Mutating a minibinder against a Ruminococcus SMI1/KNR4 family protein

The target was an SMI1/KNR4 family protein from Ruminococcus, or possibly one domain of it.

Target sequence: MFIPEIPNNSLTDEITQIVELSKKLEDEGYYFDYDPPATEEELSSWEKEHSITIPESIKDWLRFSGYSNICNELAIIKGVKAFKIDCELVPDEMVIIGEVIGDGQFIGFSKENGEIMWEDHGEVTRLKSFDIFLKDTVIRMLQDS

Its binding site was made largely of loops, including Gly29–Tyr30, Cys71–Glu73 and Ile101–Asp103. Strands contributed Leu74 and Glu119, and helices contributed Met141 and Asp144. An 85-residue minibinder met this surface with its first two helices.

Starting binder sequence: MKELTRRQIGQKAFLEELLSRLQKAKNEKEKNITLKTLDLPLKFHFPGNEAADDLRRKIKAVIKENSQEGLEEVKKSLREIIKNI

A model of the two together, with the target as the first chain:
């Protein structure tokens, strides 16, 4: 399994935990795929093309891995080319950047105010930063596997 | 006629896709990847579902024993869960 270098940023603690869990679970036969980091040019080009600002906590994840398949599609954190805008299943303001597979939950951000948005079948939870989603969903599920 | 909720539509689509992958698996590696892909979503997204819990046990047994009979039982259980969504 390729694991990118863990960056020193707002998500360092969460990324470290996820990497440790990934190594443990890979030994048990689960699959993880971490693309190399997104470049600053890729991030800024997407922002300019769409006139949308990506929250820094989401950029901090992408600076670790530019597209992540966590534990056999249990959680997908997309690269910028796969972000979804104007999806009818979620609020109009929501840019979808990932999903929890098998249940149809979406994670993303508001293009209007930069809040992290966690959408679960019509119910939206707004979070201050992406680390809360990582702790309460990804890390929790991997620890409880 | 039963209308499915958005959650049920997503769950059905997921399980149908994985059943299709399992039917098309060409070797033990592809089979085991598909079985592992089913495992944790069955735990976390079908809570309290006895059929899903039983399917997870069958999946674990197939991965360990590589039984063709066990694999057919997994496919049958998966089809039944899909039917009852």
């Amino acid at each position: 399994m390729f694991i990118p270098e863990i960056p020193n940023n707002s998500l360092t603690d969460e990324i470290t935990q996820i990497v440790e869990l990934s190594k443990k679970l890979e030994d048990e036969g689960y699959y993880f795929d971490y693309d190399p980091p997104a470049t600053e040019e890729e991030l800024s080009s997407w922002e300019k093309e769409h006139s949308i600002t990506i929250p820094e906590s989401i950029k901090d994840w992408l600076r670790f891995s530019g597209y992540s398949n966590i534990c056999n599609e249990l959680a997908i954190i997309k690269g910028v080319k796969a972000f979804k805008i104007d999806c009818e299943l979620v609020p109009d303001e929501m840019v979808i950047i990932g999903e929890v597979i098998g249940d149809g939950q979406f994670i993303g951000f508001s293009k209007e105010n930069g809040e992290i948005m966690w959408e679960d079948h019509g119910e939206v939870t707004r979070l201050k930063s992406f680390d809360i989603f990582l702790k309460d969903t990804v890390i929790r599920m991997l620890q409880d596997s | 006629m039963k209308e499915l909720t958005r959650r049920q539509i997503g769950q059905k689509a997921f399980l149908e896709e994985l059943l299709s992958r399992l039917q098309k698996a060409k070797n033990e590696k592809e089979k085991n990847i598909t079985l592992k892909t089913l495992d944790l979503p069955l735990k976390f997204h079908f809570p309290g579902n006895e059929a899903a819990d039983d399917l997870r046990r069958k999946i674990k047994a197939v991965i360990k024993e590589n039984s063709q009979e066990g694999l057919e039982e997994v496919k049958k259980s998966l089809r039944e869960i899909i039917k009852n969504i």

All structures and binding changes described here came from computation, and none was observed experimentally. Each mutant was made from the running best, initially the starting binder, and compared with it.

1. K43L left predicted binding about the same and was not kept. Lys43, in the binder's second helix, had hydrogen-bonded to the backbone of target Asp144. Leucine cannot make that side-chain bond and only grazed Asp144. Binder Phe44 gained packing on target Leu74 and Ile101, which may have offset this and other losses.

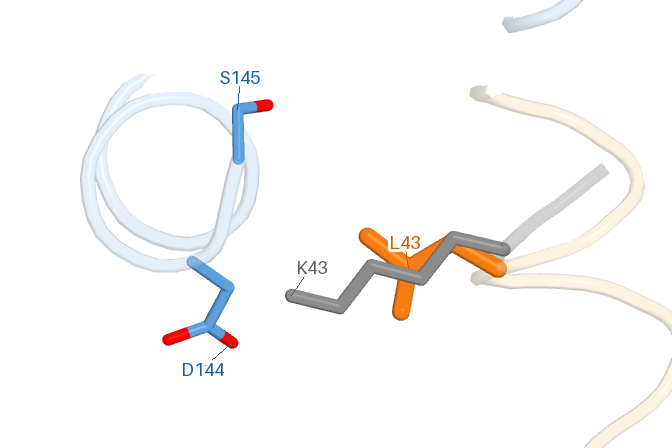
K43L beside target Asp144 and Ser145, with the old side chain gray, the new one orange and target residues blue. Each close-up shows one of several predicted models, with close polar atoms joined by dashes; a bond that most other predictions lack is treated as absent in the text.

2. With R6F, R21H and D39E, the modelled interaction got weaker. In the binder's first helix, Arg6 and Arg21 had formed salt bridges with target Glu119 and Glu73, while Asp39 in the second had hydrogen-bonded to target Tyr30. The mutant could not be placed reliably, but removing positive charges opposite acidic residues was a plausible cause.

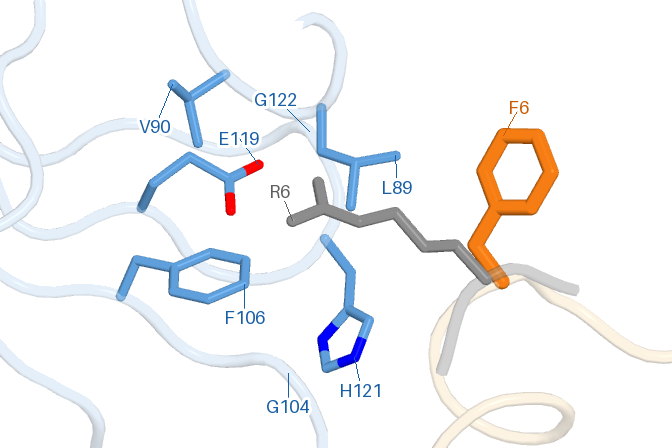
R6F near target Leu89, Glu119 and His121.

3. R7L, R21E and L40R reduced predicted binding. Binder Arg7 had paired with target Asp103 and Asp120, and binder Leu40 had rested on target Tyr30, Leu74 and Ser145. No dependable pose emerged. A negative charge facing target Glu73, or a positive one in a largely nonpolar patch, could each have been costly.

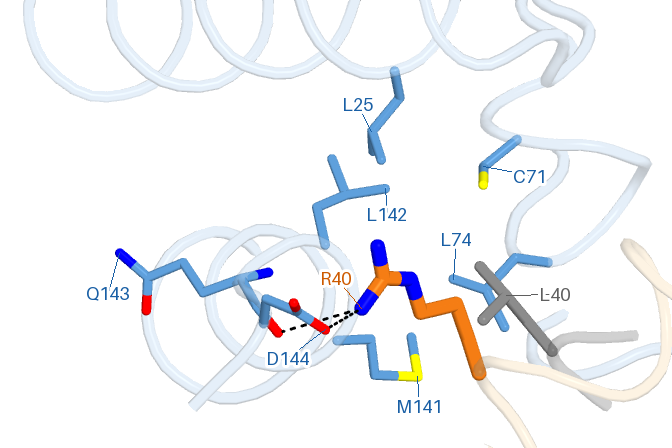
L40R near target Cys71, Leu74, Met141 and Asp144.

4. The modelled interface deteriorated with R6S, R21F and L40F, and the binder's position became uncertain. Serine was probably too short to replace Arg6 against target Glu119 and the Leu89 backbone, and phenylalanine at 21 could not form a salt bridge with target Glu73. The effect of enlarging binder Leu40 could not be separated from these losses.

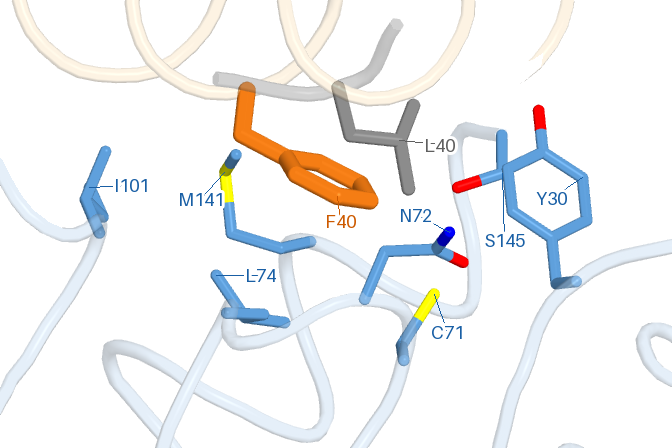
L40F near target Tyr30, Cys71, Asn72 and Leu74.

5. K43R alone was predicted to be harmful. Arginine preserved the charge of the lysine that had bonded to the backbone of target Asp144, yet gave no trustworthy pose. Since leucine had been tolerated here, losing that bond was an unlikely explanation, and the contacts offered no other.

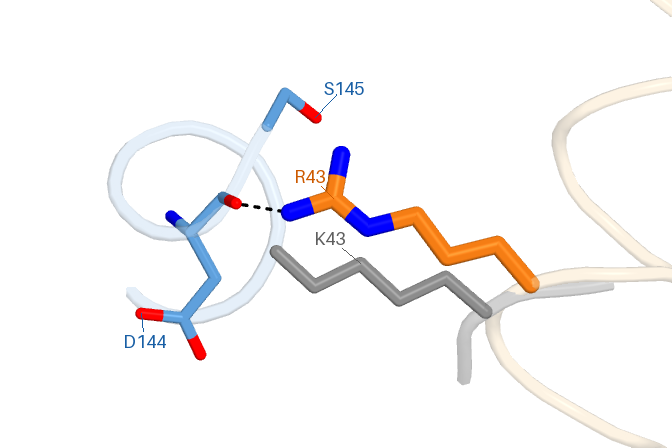
K43R beside target Asp144 and Ser145.

6. F14M with I33S weakened the modelled interaction. Phe14, in the binder's first helix, had lain against target Ile101 and Gly102, whereas Ile33, in the second, had just brushed target Asn72. Both replacements offered less nonpolar surface, but with the pose unresolved, neither could be singled out.

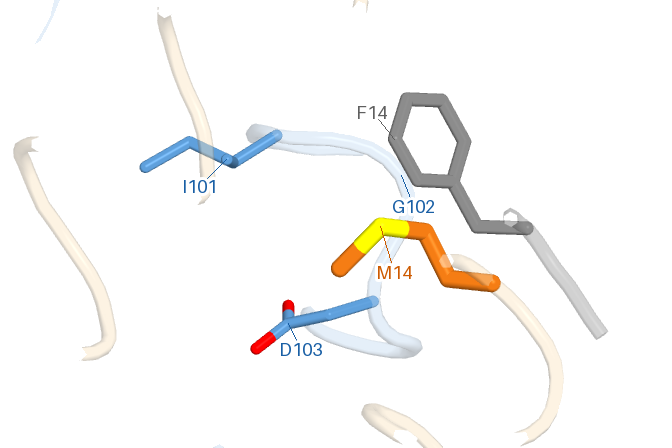
F14M near target Ile101, Gly102 and Asp103.

7. Predicted binding fell with R6T and F44S, and no convincing complex was obtained. Threonine lacked the reach and charge that binder Arg6 had brought to target Glu119. Serine removed the ring with which binder Phe44 had covered target Met141 and Asp144. Either loss might have been responsible.

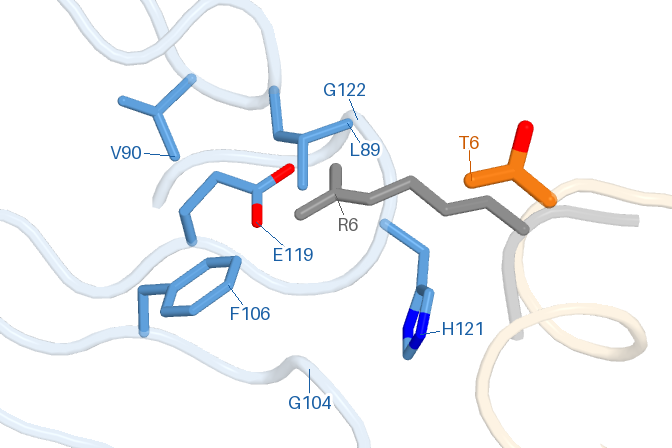
R6T near target Leu89, Glu119 and His121.

8. F14Y, T37K and K43L made the modelled interaction far weaker, leaving the binding pose in doubt. K43L had been harmless alone, so suspicion fell on the other mutations. One added a hydroxyl near target Ile101 and Gly102. The other put a long lysine where compact Thr37 of the second helix had fitted against target Asn72 and Glu73.

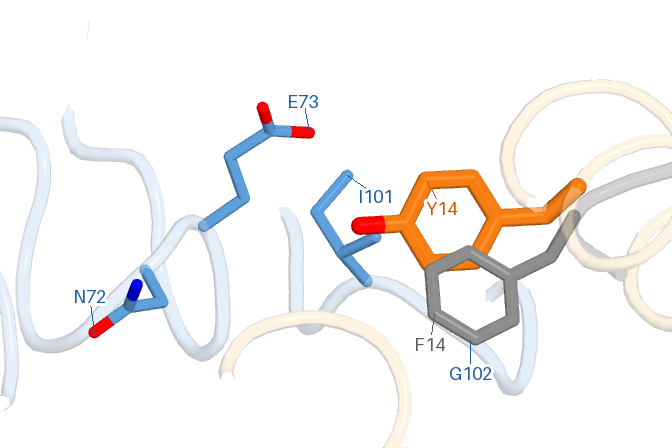
F14Y, with the mutant laid onto the earlier design's pose, near target Asn72, Glu73, Ile101 and Gly102.

9. R7G, I33T and K43R sharply reduced predicted binding, and the model settled on no clear arrangement. Glycine removed the side chain that had reached target Asp103, Asp120 and His121, and might also have loosened the first helix. Binder Ile33 had offered little contact to lose, while K43R had already been unfavorable alone.

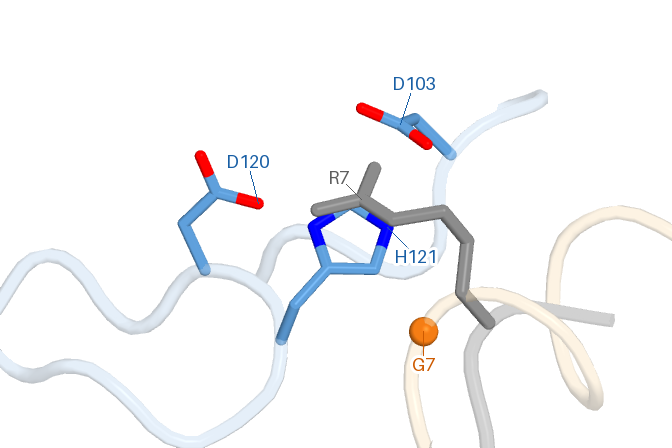
R7G near target Asp103, Asp120 and His121.

10. P41F greatly improved the modelled interface, and this mutant became the running best. Pro41, in the binder's second helix, had touched target Leu74. Phenylalanine instead lay across target Ile101, Gly102 and Asp103. The broad ring probably covered this loop well, and removing proline may have steadied the helix. Nearby, binder Thr37 gained a hydrogen bond to target Asn72, although binder Asp39 lost its bond to target Tyr30.

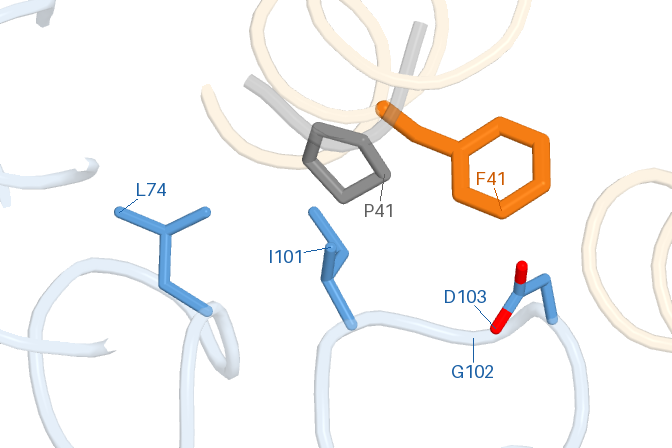
P41F among target Leu74, Ile101, Gly102 and Asp103.

11. R7K with H45S strengthened the modelled interaction, and both were carried forward. Binder Lys7 still leaned on target His121 but lacked arginine's salt bridges to Asp103 and Asp120. In the second helix, Ser45 retained histidine's hydrogen bond to target Asp103 while giving up its contacts with Ile101. Binder Phe44 now reached Ile101, so the smaller serine may have let its neighbors settle, though the lost contacts made the gain hard to explain.

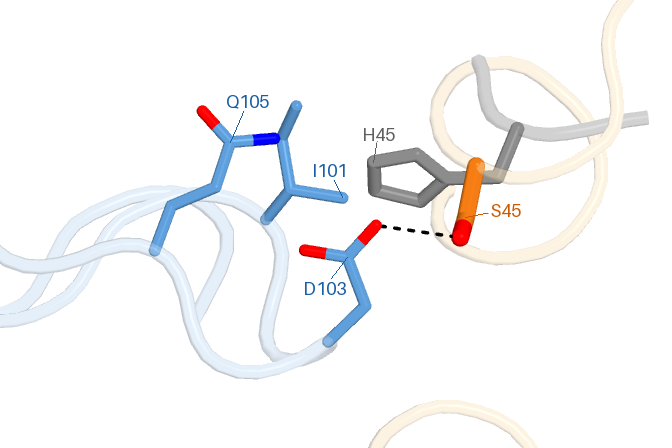
H45S near target Ile101, Asp103 and Gln105.

12. K36R, T37V and F44I were predicted to be very harmful, and yielded no credible pose. Binder Lys36 had bonded to the backbone of target Glu28, something arginine can also do. Valine, however, lacked the hydroxyl that joined binder Thr37 to target Asn72. Isoleucine may also have covered target Leu74, Ile101 and Met141 less well than binder Phe44 had.

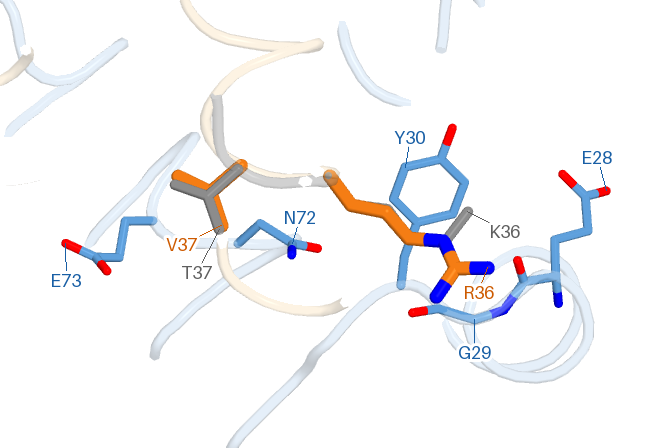
K36R and T37V, with the mutant laid onto the earlier design's pose, near target Glu28, Tyr30, Asn72 and Glu73.

13. Predicted binding dropped steeply with G10F, F14T and L40A. Gly10, in the binder's first helix, had skimmed target Gly102 and Asp103, perhaps leaving little room for a ring. The other mutations shrank side chains that had met target Glu73 and Gly102 (binder Phe14) and target Tyr30, Cys71, Asn72 and Ser145 (binder Leu40). Without a reliable pose, crowding and lost packing both remained possible causes.

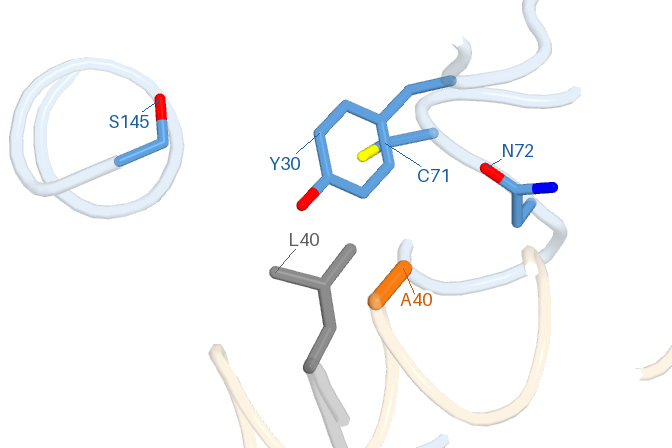
L40A near target Tyr30, Cys71, Asn72 and Ser145.

14. The modelled interface deteriorated greatly with F14H and L40F. Binder His14 stayed against target Gly102 but lost the contact with Glu73. Binder Phe40 kept most of leucine's partners, exchanging target Asn72 for Leu74. These modest shifts did not account for so large a decline.

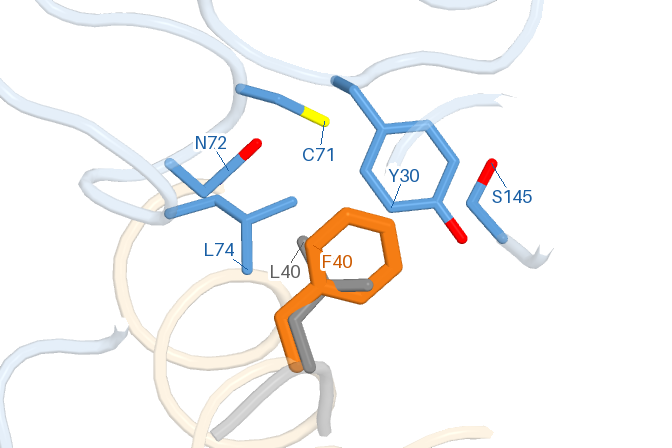
L40F among target Tyr30, Cys71, Asn72, Leu74 and Ser145.

15. F14R, I33Y and K36R improved predicted binding, and all three entered the running best. Binder Arg14 still met target Gly102 and added a salt bridge to Glu73. Binder Tyr33 kept isoleucine's contact with target Tyr31 and its backbone bond to Asn72, while adding packing on Asn72 and Glu73 and hydrogen bonds to Asn69 and Glu73. Binder Arg36 bonded to the backbone of target Gly29 as well as Glu28. Longer hydrogen-bonding side chains seemed to suit this polar region, but their individual shares were unknown.

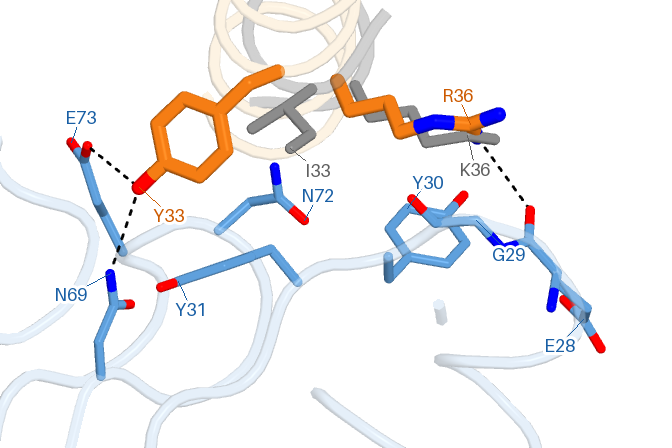
K36R and I33Y near target Glu28, Gly29, Tyr31, Asn69, Asn72 and Glu73.

16. K7R left predicted binding essentially unchanged, so lysine stayed. Arginine restored the salt bridges to target Asp103 and Asp120 and hydrogen-bonded to target His121. Such pairs can yield little, since the charges must shed water to meet. This result suggested that H45S had supplied the gain in mutant 11, although the background now differed.

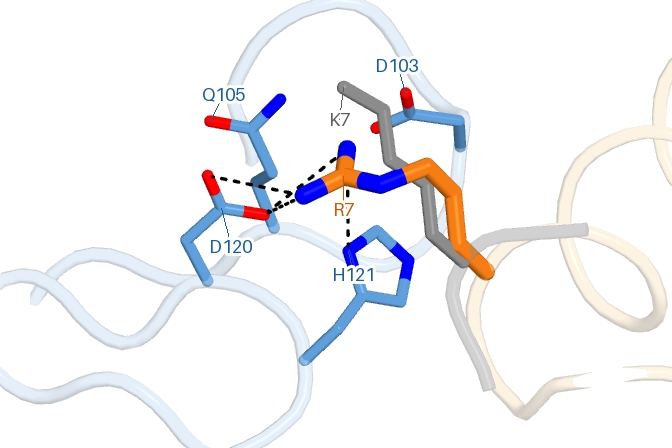
K7R near target Asp103, Gln105, Asp120 and His121.

17. I9A was predicted to be harmless but no help, and was not adopted. Neither isoleucine nor alanine at this first-helix position made lasting contact with the target, which probably explained the indifference.

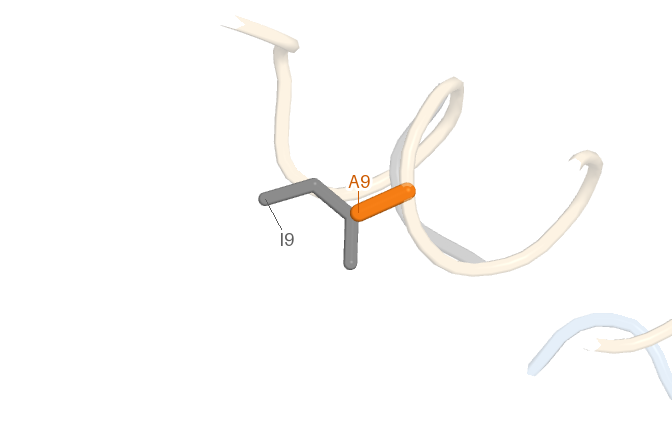
I9A, with no target residue close enough to be drawn.

The best design overall was mutant 15, which carried R7K, F14R, I33Y, K36R, P41F and H45S. Its predicted binding was far stronger than that of the starting binder, and its interface was modelled with confidence.

Final binder sequence: MKELTRKQIGQKARLEELLSRLQKAKNEKEKNYTLRTLDLFLKFSFPGNEAADDLRRKIKAVIKENSQEGLEEVKKSLREIIKNI

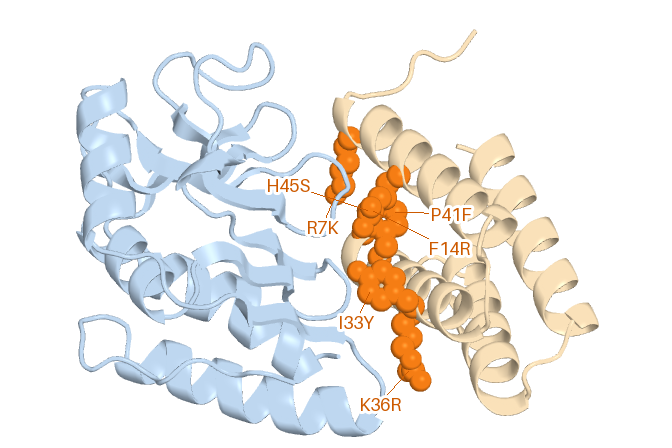
The final complex, with the target pale blue, the binder pale orange and side chains that differ from the start as orange spheres.

For this target, the predictions favored a nonpolar center on the binder's second helix. Phe41 against target Ile101 and Asp103 had the clearest support. It was flanked by Leu40 on target Tyr30, Cys71 and Leu74, and by Phe44 on target Leu74, Ile101 and Met141.

Around that center, the predictions favored hydrogen-bonding and positively charged side chains. Binder Tyr33 and Thr37 engaged the target's Asn72–Glu73 loop, and binder Arg36 engaged the Glu28–Gly29 backbone. On the first helix, Arg14 and Arg21 paired with target Glu73, and Arg6 with target Glu119. Lysine and arginine served about equally at binder position 7, and a small serine appeared preferable at 45, though it was not among the final contacts.

The predictions argued against proline at binder position 41 and arginine at 43. Replacing Arg6, Arg21, Thr37, Leu40 or Phe44, or putting a bulky residue at 10, also accompanied weaker predicted binding, but those warnings were less certain because each came from mutants with several changes.